Fitting an antibody to a charged protein surface

A surface that mixes acidic and basic side chains with small and hydrophobic residues posed a chemical problem: a binder had to come close without stranding charges or polar groups away from water. The surface here belonged to a DNA-binding protein from Bacillota, possibly a single domain of it, and the binder was an antibody Fv. All structures and binding outcomes came from computational prediction, and none was measured experimentally.

Target sequence: MDKRTVFPKGLAQPALRALEGAGLRSLEDLKGISEKDLMALHGIGKRAIETLKAAMEEKGLSFKADS

Starting design: VH: QVQLQQSGAELMKPGASVKISCKATGYSFKFSVFEWVKQRPGHGLEWIGEIVPLIGKTNYNEKFKGKATFTADTSSNTAYMQLSSLTSEDSAVYYCARLFYRGDKLKTYWGQGTSVTVSS VL: DIKMTQSPSSMYASLGERVTITCKASQDISNRLSWFQQKPGKSPKTLIYRSDNLADGVPSRFSGSGSGQDYSLTISSLEYEDMGIYYCLQDHKYPFTFGSGTKLEIK

Folding the sequences together gives this model.
């Protein structure tokens, strides 16, 4: 299954590389990370977070609660 | 500087367990993926599995389920692999590897390897 | 499991020659292929990732190409330090799988 079909098309290449480098391969994996930790990844910015939040909400998923 | 230092060689008896450590220095430990690889003479390289410390996810090659167990300790920046119920087939050099992106480049680092010898 | 068929298993080549090593995957791996070099008694060294990206510190005489199921590693002009065993690895689908290796020797 193509990794790109799992993440939304609106993500820039730096964001995709950051997710891949952290071993995050699907929206399901994002249930295990908080927004704070996700923002801490090099290549993840506000726009990427907004795009991922929208994709997560569409599938009924949410990020981990902030610690 | 990013480095991986593995624990030293182990001489083990059949049926025992061994725990190999892979200590990372440098950038953030929890945002890296750690791969484990087995190399027996004449058998090439074999992927055992990986651990994603950030979310606590492990992925095992089915061939090694029940044999290998991965853990990670963020406070010590150390990834571990335990091998249980050792047999002569487990005699090999075991590598850990760490992958992450810095900018647009993939950085990969390999540990120096840990030799495990299982003798009767 | 995706089988990686690597060719040749061993080869001899002369200094300055162009060397090509191939890997064929049993199914499409969408350029999720890496090449490694391993010298005796040493850890593997990453040469190429994602089919055609040169890793930091790797000489420009190394290059990767291919797509789908068919991938190649090329050394444009063989140097003595290039002797060793070369492996490909796919990371498209679990479990990740290596090719069986190519031993490269200078004649």
């Amino acid at each position: 299954m193509d990794k790109r079909t799992v993440f939304p098309k609106g993500l820039a290449q730096p964001a995709l590389r950051a997710l891949e480098g952290a071993g995050l391969r699907s929206l399901e994996d994002l249930k295990g990370i908080s927004e704070k930790d996700l923002m801490a990844l090099h290549g993840i910015g506000k726009r990427a977070i907004e795009t991922l939040k929208a994709a997560m909400e569409e599938k009924g998923l949410s990020f981990k609660a902030d610690s | 500087q990013v480095q991986l230092q593995q624990s030293g060689a182990e001489l083990m008896k059949p049926g025992a367990s061994v725990k190999i450590s892979c200590k990372a220095t440098g950038y953030s430990f929890k945002f890296s993926v750690f791969e484990w690889v087995k190399q027996r003479p004449g058998h090439g390289l074999e992927w055992i599995g990986e651990i994603v410390p950030l979310i606590g996810k492990t992925n095992y090659n089915e061939k090694f389920k029940g044999k290998a167990t991965f853990t990670a300790d963020t406070s010590s920046n150390t990834a571990y692999m335990q091998l249980s119920s050792l047999t002569s087939e487990d005699s090999a050099v075991y590598y850990c590897a760490r992958l992450f992106y810095r900018g647009d480049k993939l950085k990969t680092y390999w540990g120096q390897g840990t030799s495990v010898t299982v003798s009767s | 499991d995706i089988k990686m068929t690597q060719s040749p298993s061993s080869m001899y080549a002369s200094l300055g020659e162009r060397v090509t090593i191939t890997c064929k995957a049993s199914q499409d791996i969408s350029n999720r292929l890496s090449w490694f070099q391993q010298k005796p008694g040493k850890s593997p060294k990453t040469l190429i990732y994602r089919s055609d990206n040169l890793a930091d510190g790797v000489p420009s005489r190394f290059s990767g190409s291919g797509s789908g199921q068919d991938y190649s590693l090329t050394i444009s002009s063989l140097e003595y330090e290039d002797m060793g065993i070369y492996y490909c690895l796919q990371d498209h689908k679990y479990p990740f799988t290596f090719g069986s290796g190519t031993k490269l020797e200078i004649k």

Residues are numbered sequentially along each chain, and the antibody's are labelled VH or VL. At the start, VH K30 and K57 formed salt bridges with target D37 and D29, while VL R32 and R50 paired with target E20. Hydrophobic residues of CDR-H1 and CDR-H2 covered target A22, G23, L24, I33 and L41. Each variant was built on the incumbent, the best design so far, and compared with it.

1. The VH D104T, VL F96R variant's predicted binding paralleled that of the starting design. In CDR-H3, threonine rested against target R17, which aspartate had only grazed. In CDR-L3, arginine put a positive charge near target R25, and VL Y94 lost its packing there. A gain may have offset a penalty, and neither change was kept.

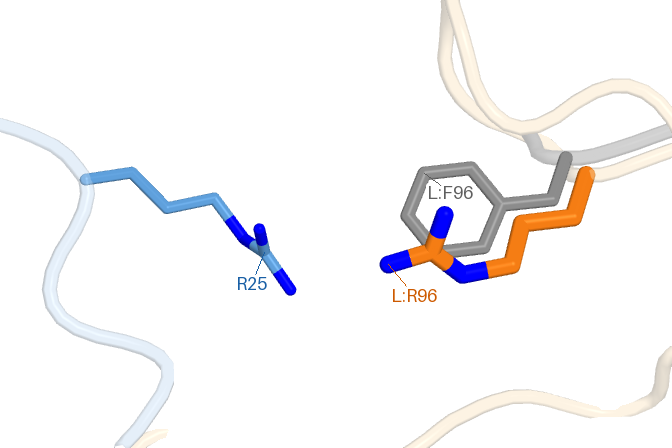
VL F96R is shown near target R25, with the old side chain gray, the new one orange and target residues blue. Each close-up shows one of several predicted models, with close polar atoms joined by dashes; the text goes by what most predictions agree on, which may be fewer bonds.

2. With VH L54T and VH Y101W in place, the binder was predicted to underperform the incumbent. The CDR-H2 leucine had touched target I33, and the CDR-H3 tyrosine had lain against target R17 and G21. The variant could not be placed reliably on the target, so its contacts offered no explanation.

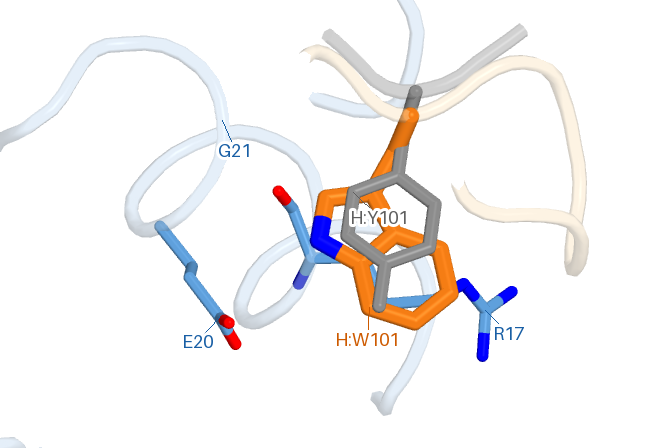
VH Y101W is shown with target R17, E20 and G21.

3. With VH V33A and VH E50L, the modelled complex seemed just as tightly bound. Shortening the CDR-H1 valine left only glancing contact with target A22, and leucine in CDR-H2 gave up the glutamate's faint contact with target R25. That arginine traded its hydrogen bond with VL Y94 for one with the backbone of VL H92. The incumbent stayed.

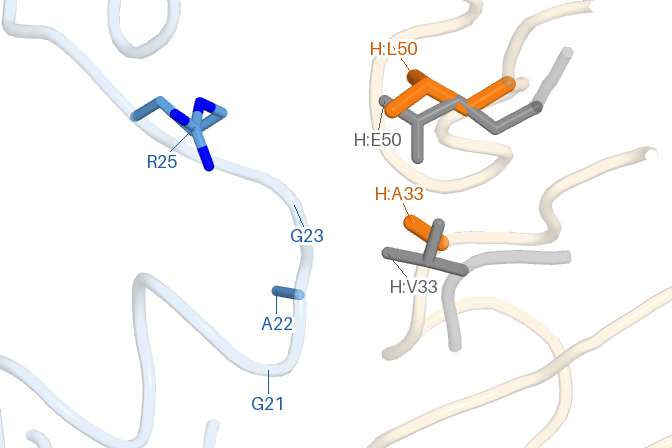
VH V33A and E50L are shown with target G21, A22, G23 and R25.

4. VH V33A with VH G103Y made predicted binding no different. Alanine again drew back from target A22. In CDR-H3, glycine had brushed target R17, but the much larger tyrosine found no lasting partner. With the previous variant, this suggested that the valine's packing contributed little at this stage.

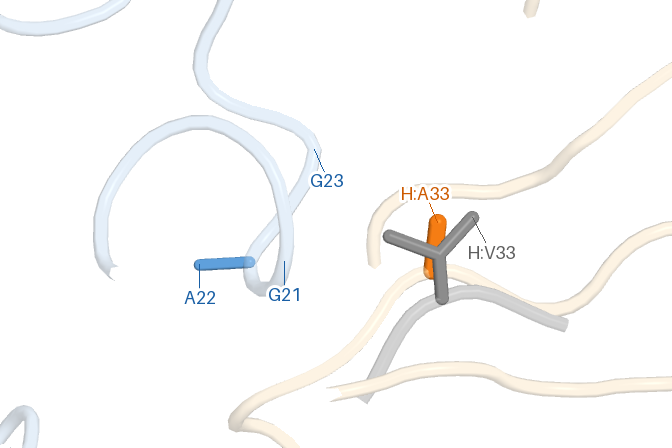
VH V33A is shown with target G21, A22 and G23.

5. The VL D91M, VL Y94F variant probably bound better, according to the prediction. Both changes lay in CDR-L3. The aspartate had sat close to target E20, whereas the neutral methionine made no consistent contact. Phenylalanine gave up the tyrosine's hydrogen bond to target R25 but still lay against it, and VL R32 no longer crowded that like charge. Relief of repulsion was a plausible cause, though neither change was tested alone. Both were carried forward.

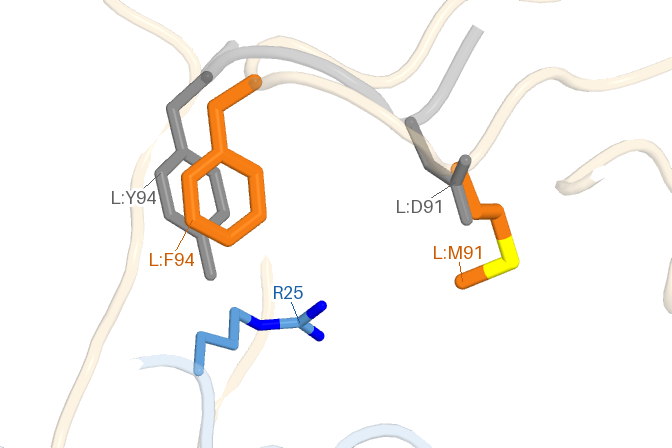
VL Y94F and D91M are shown with target R25.

6. The VH L54Y, VH Y101T variant's computed binding outperformed the incumbent's. Where leucine had met only target I33, tyrosine also reached A22 and L24 and hydrogen-bonded to the A22 backbone, as suits a ring tipped with a hydroxyl. Threonine largely released target R17 and G21, while VH F100 settled against target E20 and G21, and VH F31 reached target I33. The smaller residue may have let its neighbors fit more closely. This pair entered the incumbent.

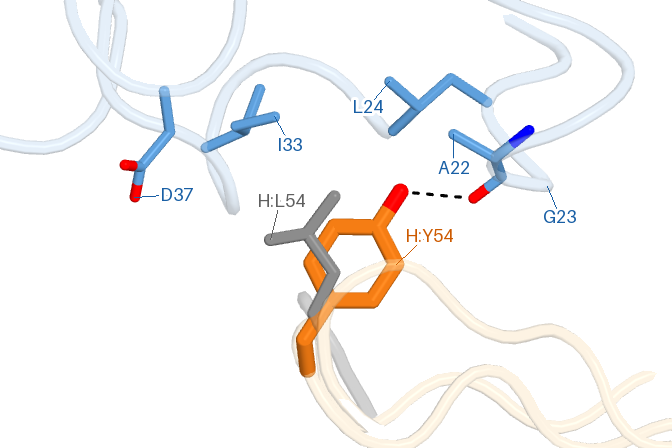
VH L54Y is shown with target A22, G23, L24, I33 and D37.

7. With VH F31W and VH F100L in place, the binder appeared to match the incumbent in predicted binding. Tryptophan in CDR-H1 kept the phenylalanine's contacts with target I33, D37 and L41 and added A22. Leucine in CDR-H3 retained target G21 but lost E20 and R25. Nearby, VH R98 and R102 gained contacts while VH V33 and V52 lost theirs, a seemingly even exchange that was not kept.

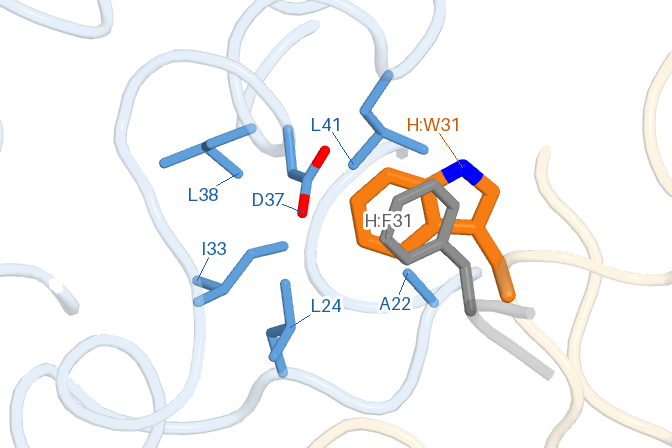
VH F31W is shown with target A22, L24, I33, D37, L38 and L41.

8. With VH F31N and VH V52N, the modelled complex seemed far more loosely bound. Asparagine 31 only skimmed the patch that phenylalanine had covered. In CDR-H2, asparagine 52 exchanged valine's packing against target G23 for a hydrogen bond to the target A22 backbone, while VH Y54 lost its own bond there and VH V33 lost contact. Polar amides were apparently poor substitutes for hydrophobic packing in this region.

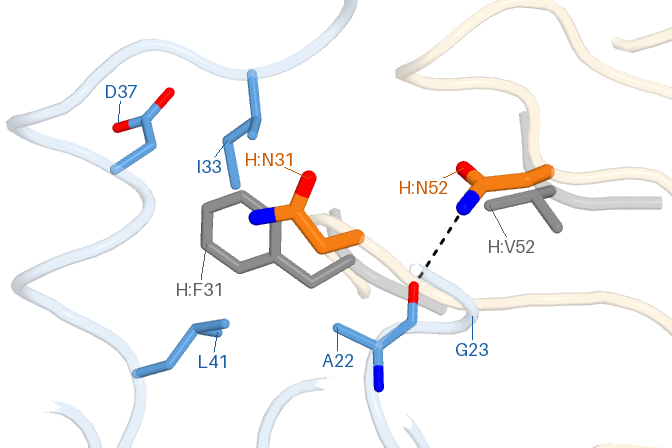
VH F31N and V52N are shown with target A22, G23, I33, D37 and L41.

9. VH E35V with VL M91L left predicted binding about the same. The CDR-H1 glutamate and the methionine had been only marginally in touch with target R25 and E20, respectively, and neither replacement engaged the target. VL F96 gained contact with target R25 as VH F100 lost target E20. Leucine seemed as acceptable as methionine at VL 91, but the incumbent remained.

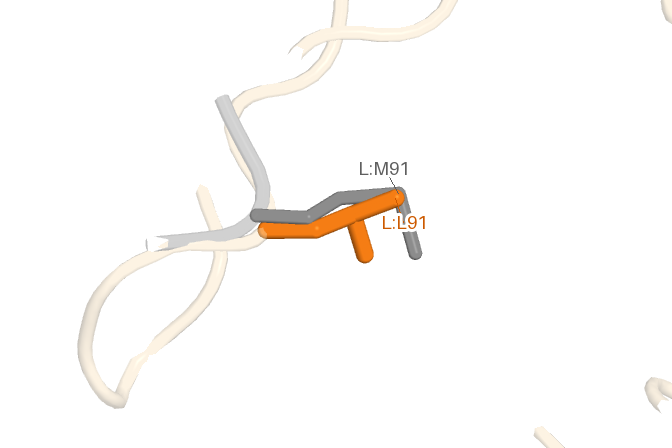
VL M91L is shown, with no target residue near enough to draw.

10. The VH K30Y, VH V52L variant was predicted to bind far worse. In CDR-H1, tyrosine touched and hydrogen-bonded to target D37 but could not supply the lysine's charge. Leucine still met target G23, yet its extra bulk may have displaced its neighbors: VH Y54, I55 and F100 lost packing against target A22, L24 and R25, respectively. New contacts, including a salt bridge from VH D104 to target R17, did not compensate.

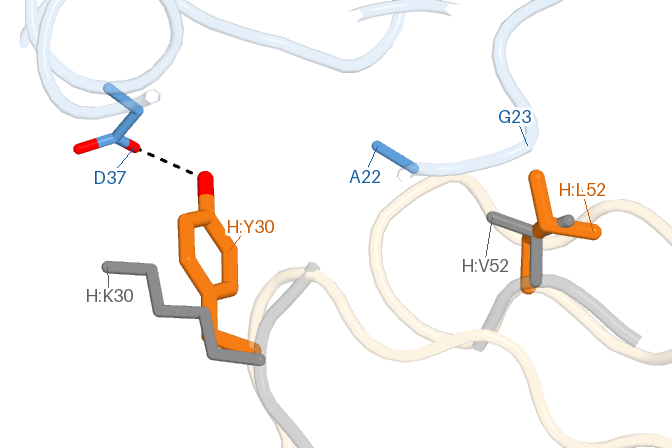
VH V52L and K30Y are shown with target A22, G23 and D37.

11. The VH K30L, VH F31Y variant's modelled binding fell short of the incumbent's. Leucine abandoned the salt bridge to target D37, and tyrosine kept target I33 and L41 but also let go of D37. Losing hold of this helix residue was a likely cause, even though VH D104 again paired with target R17.

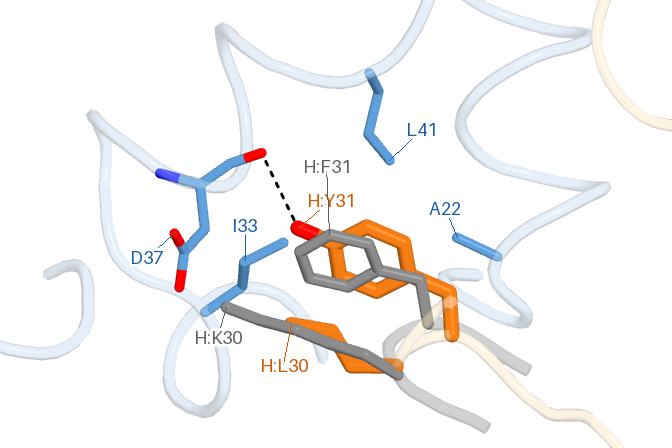
VH F31Y and K30L are shown with target A22, I33, D37 and L41.

12. With VH G56D and VH R102F in place, the binder was predicted to outbind the incumbent. Position 56 in CDR-H2 stayed clear of the target before and after. In CDR-H3, arginine had hardly reached target G21 and L41, whereas phenylalanine lay against both and A22, a nonpolar patch suited to a flat ring. VH R98 gained a hydrogen bond to the target G21 backbone, though VH Y54 and F100 shed some packing. The contacts pointed to phenylalanine, without excluding an indirect effect of aspartate. Both changes were kept.

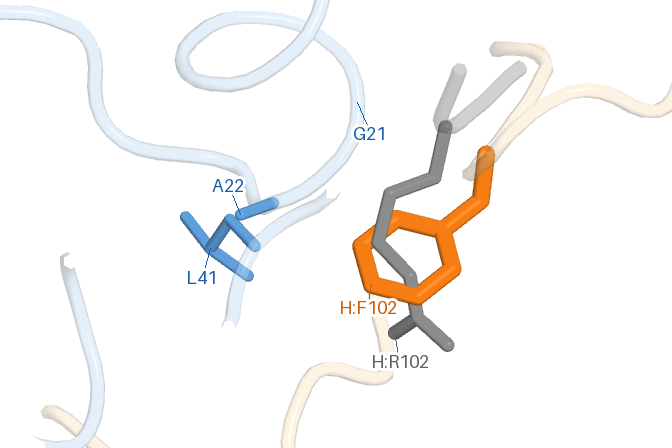
VH R102F is shown with target G21, A22 and L41.

13. With VH I55F and VH F102M, the computed complex seemed much more loosely bound. The new CDR-H2 ring kept target L24 and G32 but swapped D29 for I33, and neighboring VH Y54 left target A22 to hydrogen-bond with D37. Methionine vacated the patch of target G21, A22 and L41, merely brushing H42. Either disturbance could have been costly.

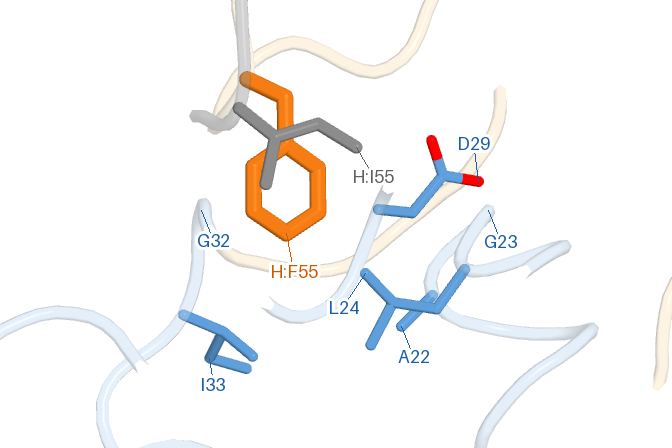
VH I55F is shown with target A22, G23, L24, D29, G32 and I33.

14. VH F31L with VL R32H weakened predicted binding. Leucine held target I33 and L41 but no longer met D37. In CDR-L1, the shorter and mostly neutral histidine scarcely reached target E20, ending the arginine's salt bridge. VH R98 also lost its backbone hydrogen bond, and these losses apparently outweighed the packing regained by VH Y54 and F100.

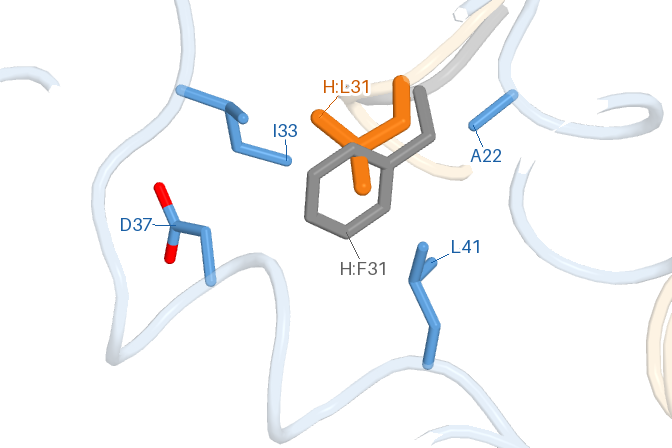
VH F31L is shown with target A22, I33, D37 and L41.

15. The VH K30L, VH F100N variant probably bound worse, as modelled. The salt bridge to target D37 disappeared again. Asparagine touched target G21 and hydrogen-bonded to the E20 backbone, but gave up the ring's packing against E20 and R25, while VH F102 shifted from target L41 toward E20. Every replacement of VH K30 had accompanied a predicted decline, suggesting that its charge mattered.

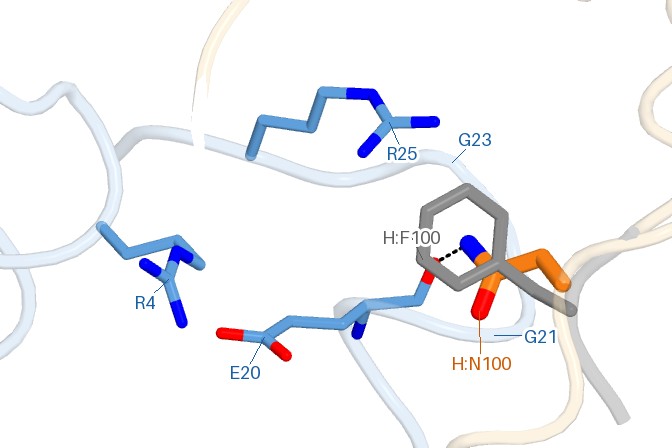
VH F100N is shown with target R4, E20, G21, G23 and R25.

16. The VH G103S, VL R32I variant's predicted binding trailed the incumbent's. Serine made firmer contact with target H42 than glycine had. Isoleucine lay against target E20 but could not pair with its charge, and VH R98 again lost its bond to target G21. As with histidine, the missing salt bridge was a plausible explanation.

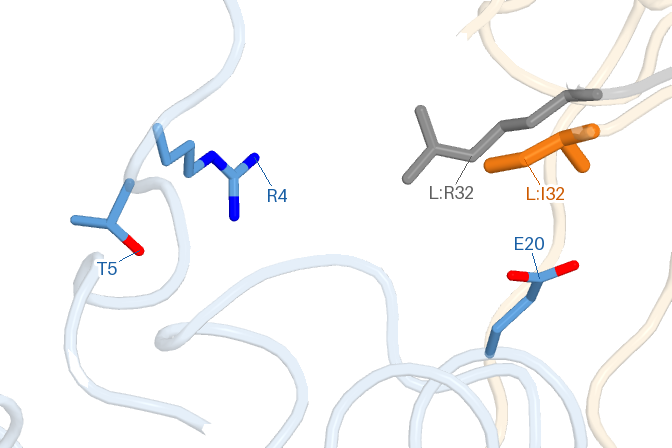
VL R32I is shown with target R4, T5 and E20.

17. With VH F31T and VH Y54T in place, the binder was predicted to underperform the incumbent by a wide margin. Threonine 31 retained only target L41, and threonine 54 only target I33, without the hydrogen bond to A22. VH R98 and F102 lost contacts too. These short side chains probably could not span the surface that the rings had covered.

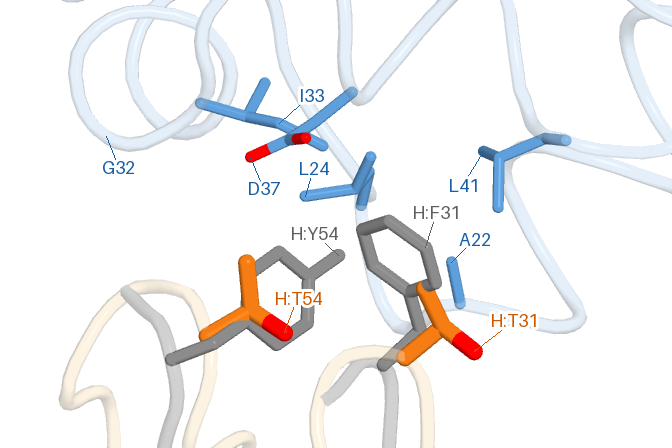
VH F31T and Y54T are shown with target A22, L24, G32, I33, D37 and L41.

The best design overall was variant 12, carrying VH L54Y, G56D, Y101T and R102F with VL D91M and Y94F. It was predicted to bind far better than the starting design, with moderate confidence in the modelled interface.

Final design: VH: QVQLQQSGAELMKPGASVKISCKATGYSFKFSVFEWVKQRPGHGLEWIGEIVPYIDKTNYNEKFKGKATFTADTSSNTAYMQLSSLTSEDSAVYYCARLFTFGDKLKTYWGQGTSVTVSS VL: DIKMTQSPSSMYASLGERVTITCKASQDISNRLSWFQQKPGKSPKTLIYRSDNLADGVPSRFSGSGSGQDYSLTISSLEYEDMGIYYCLQMHKFPFTFGSGTKLEIK

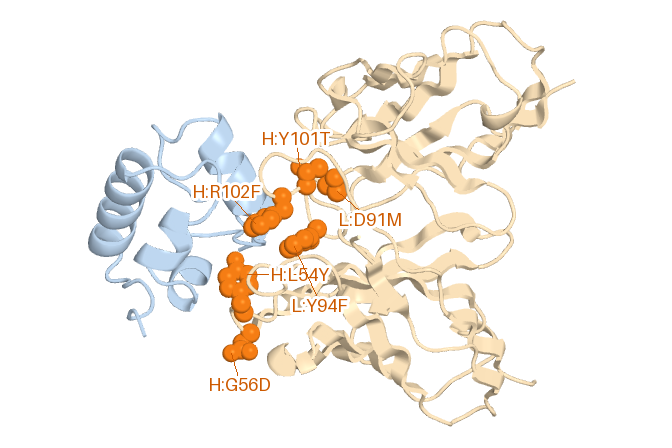
The final complex is shown with the target pale blue, the binder pale orange and side chains that differ from the start as orange spheres.

Since changes came in pairs, the preferences of single positions remained inferences. The predictions favored aromatic residues at VH 31, 54 and 102 over target G21, A22, I33 and L41, with tyrosine at 54 also bonding to the backbone. They favored compact, branched hydrophobes, VH V52 and I55, against target G23, L24 and G32. Around this core, they favored positive charges: VH K30 facing target D37 and VL R32 facing target E20, alongside the unvaried VH K57 and VL R50. Target R25 lay against VH F100 and VL F94, and its final salt bridges came from VH E35 and E50, though both had been replaceable in earlier designs. The features to avoid, by these predictions, were an acid at VL 91 near target E20, extra bulk at VH 52 or 55, small polar residues in place of the core rings, and neutral replacements for VH K30 or VL R32.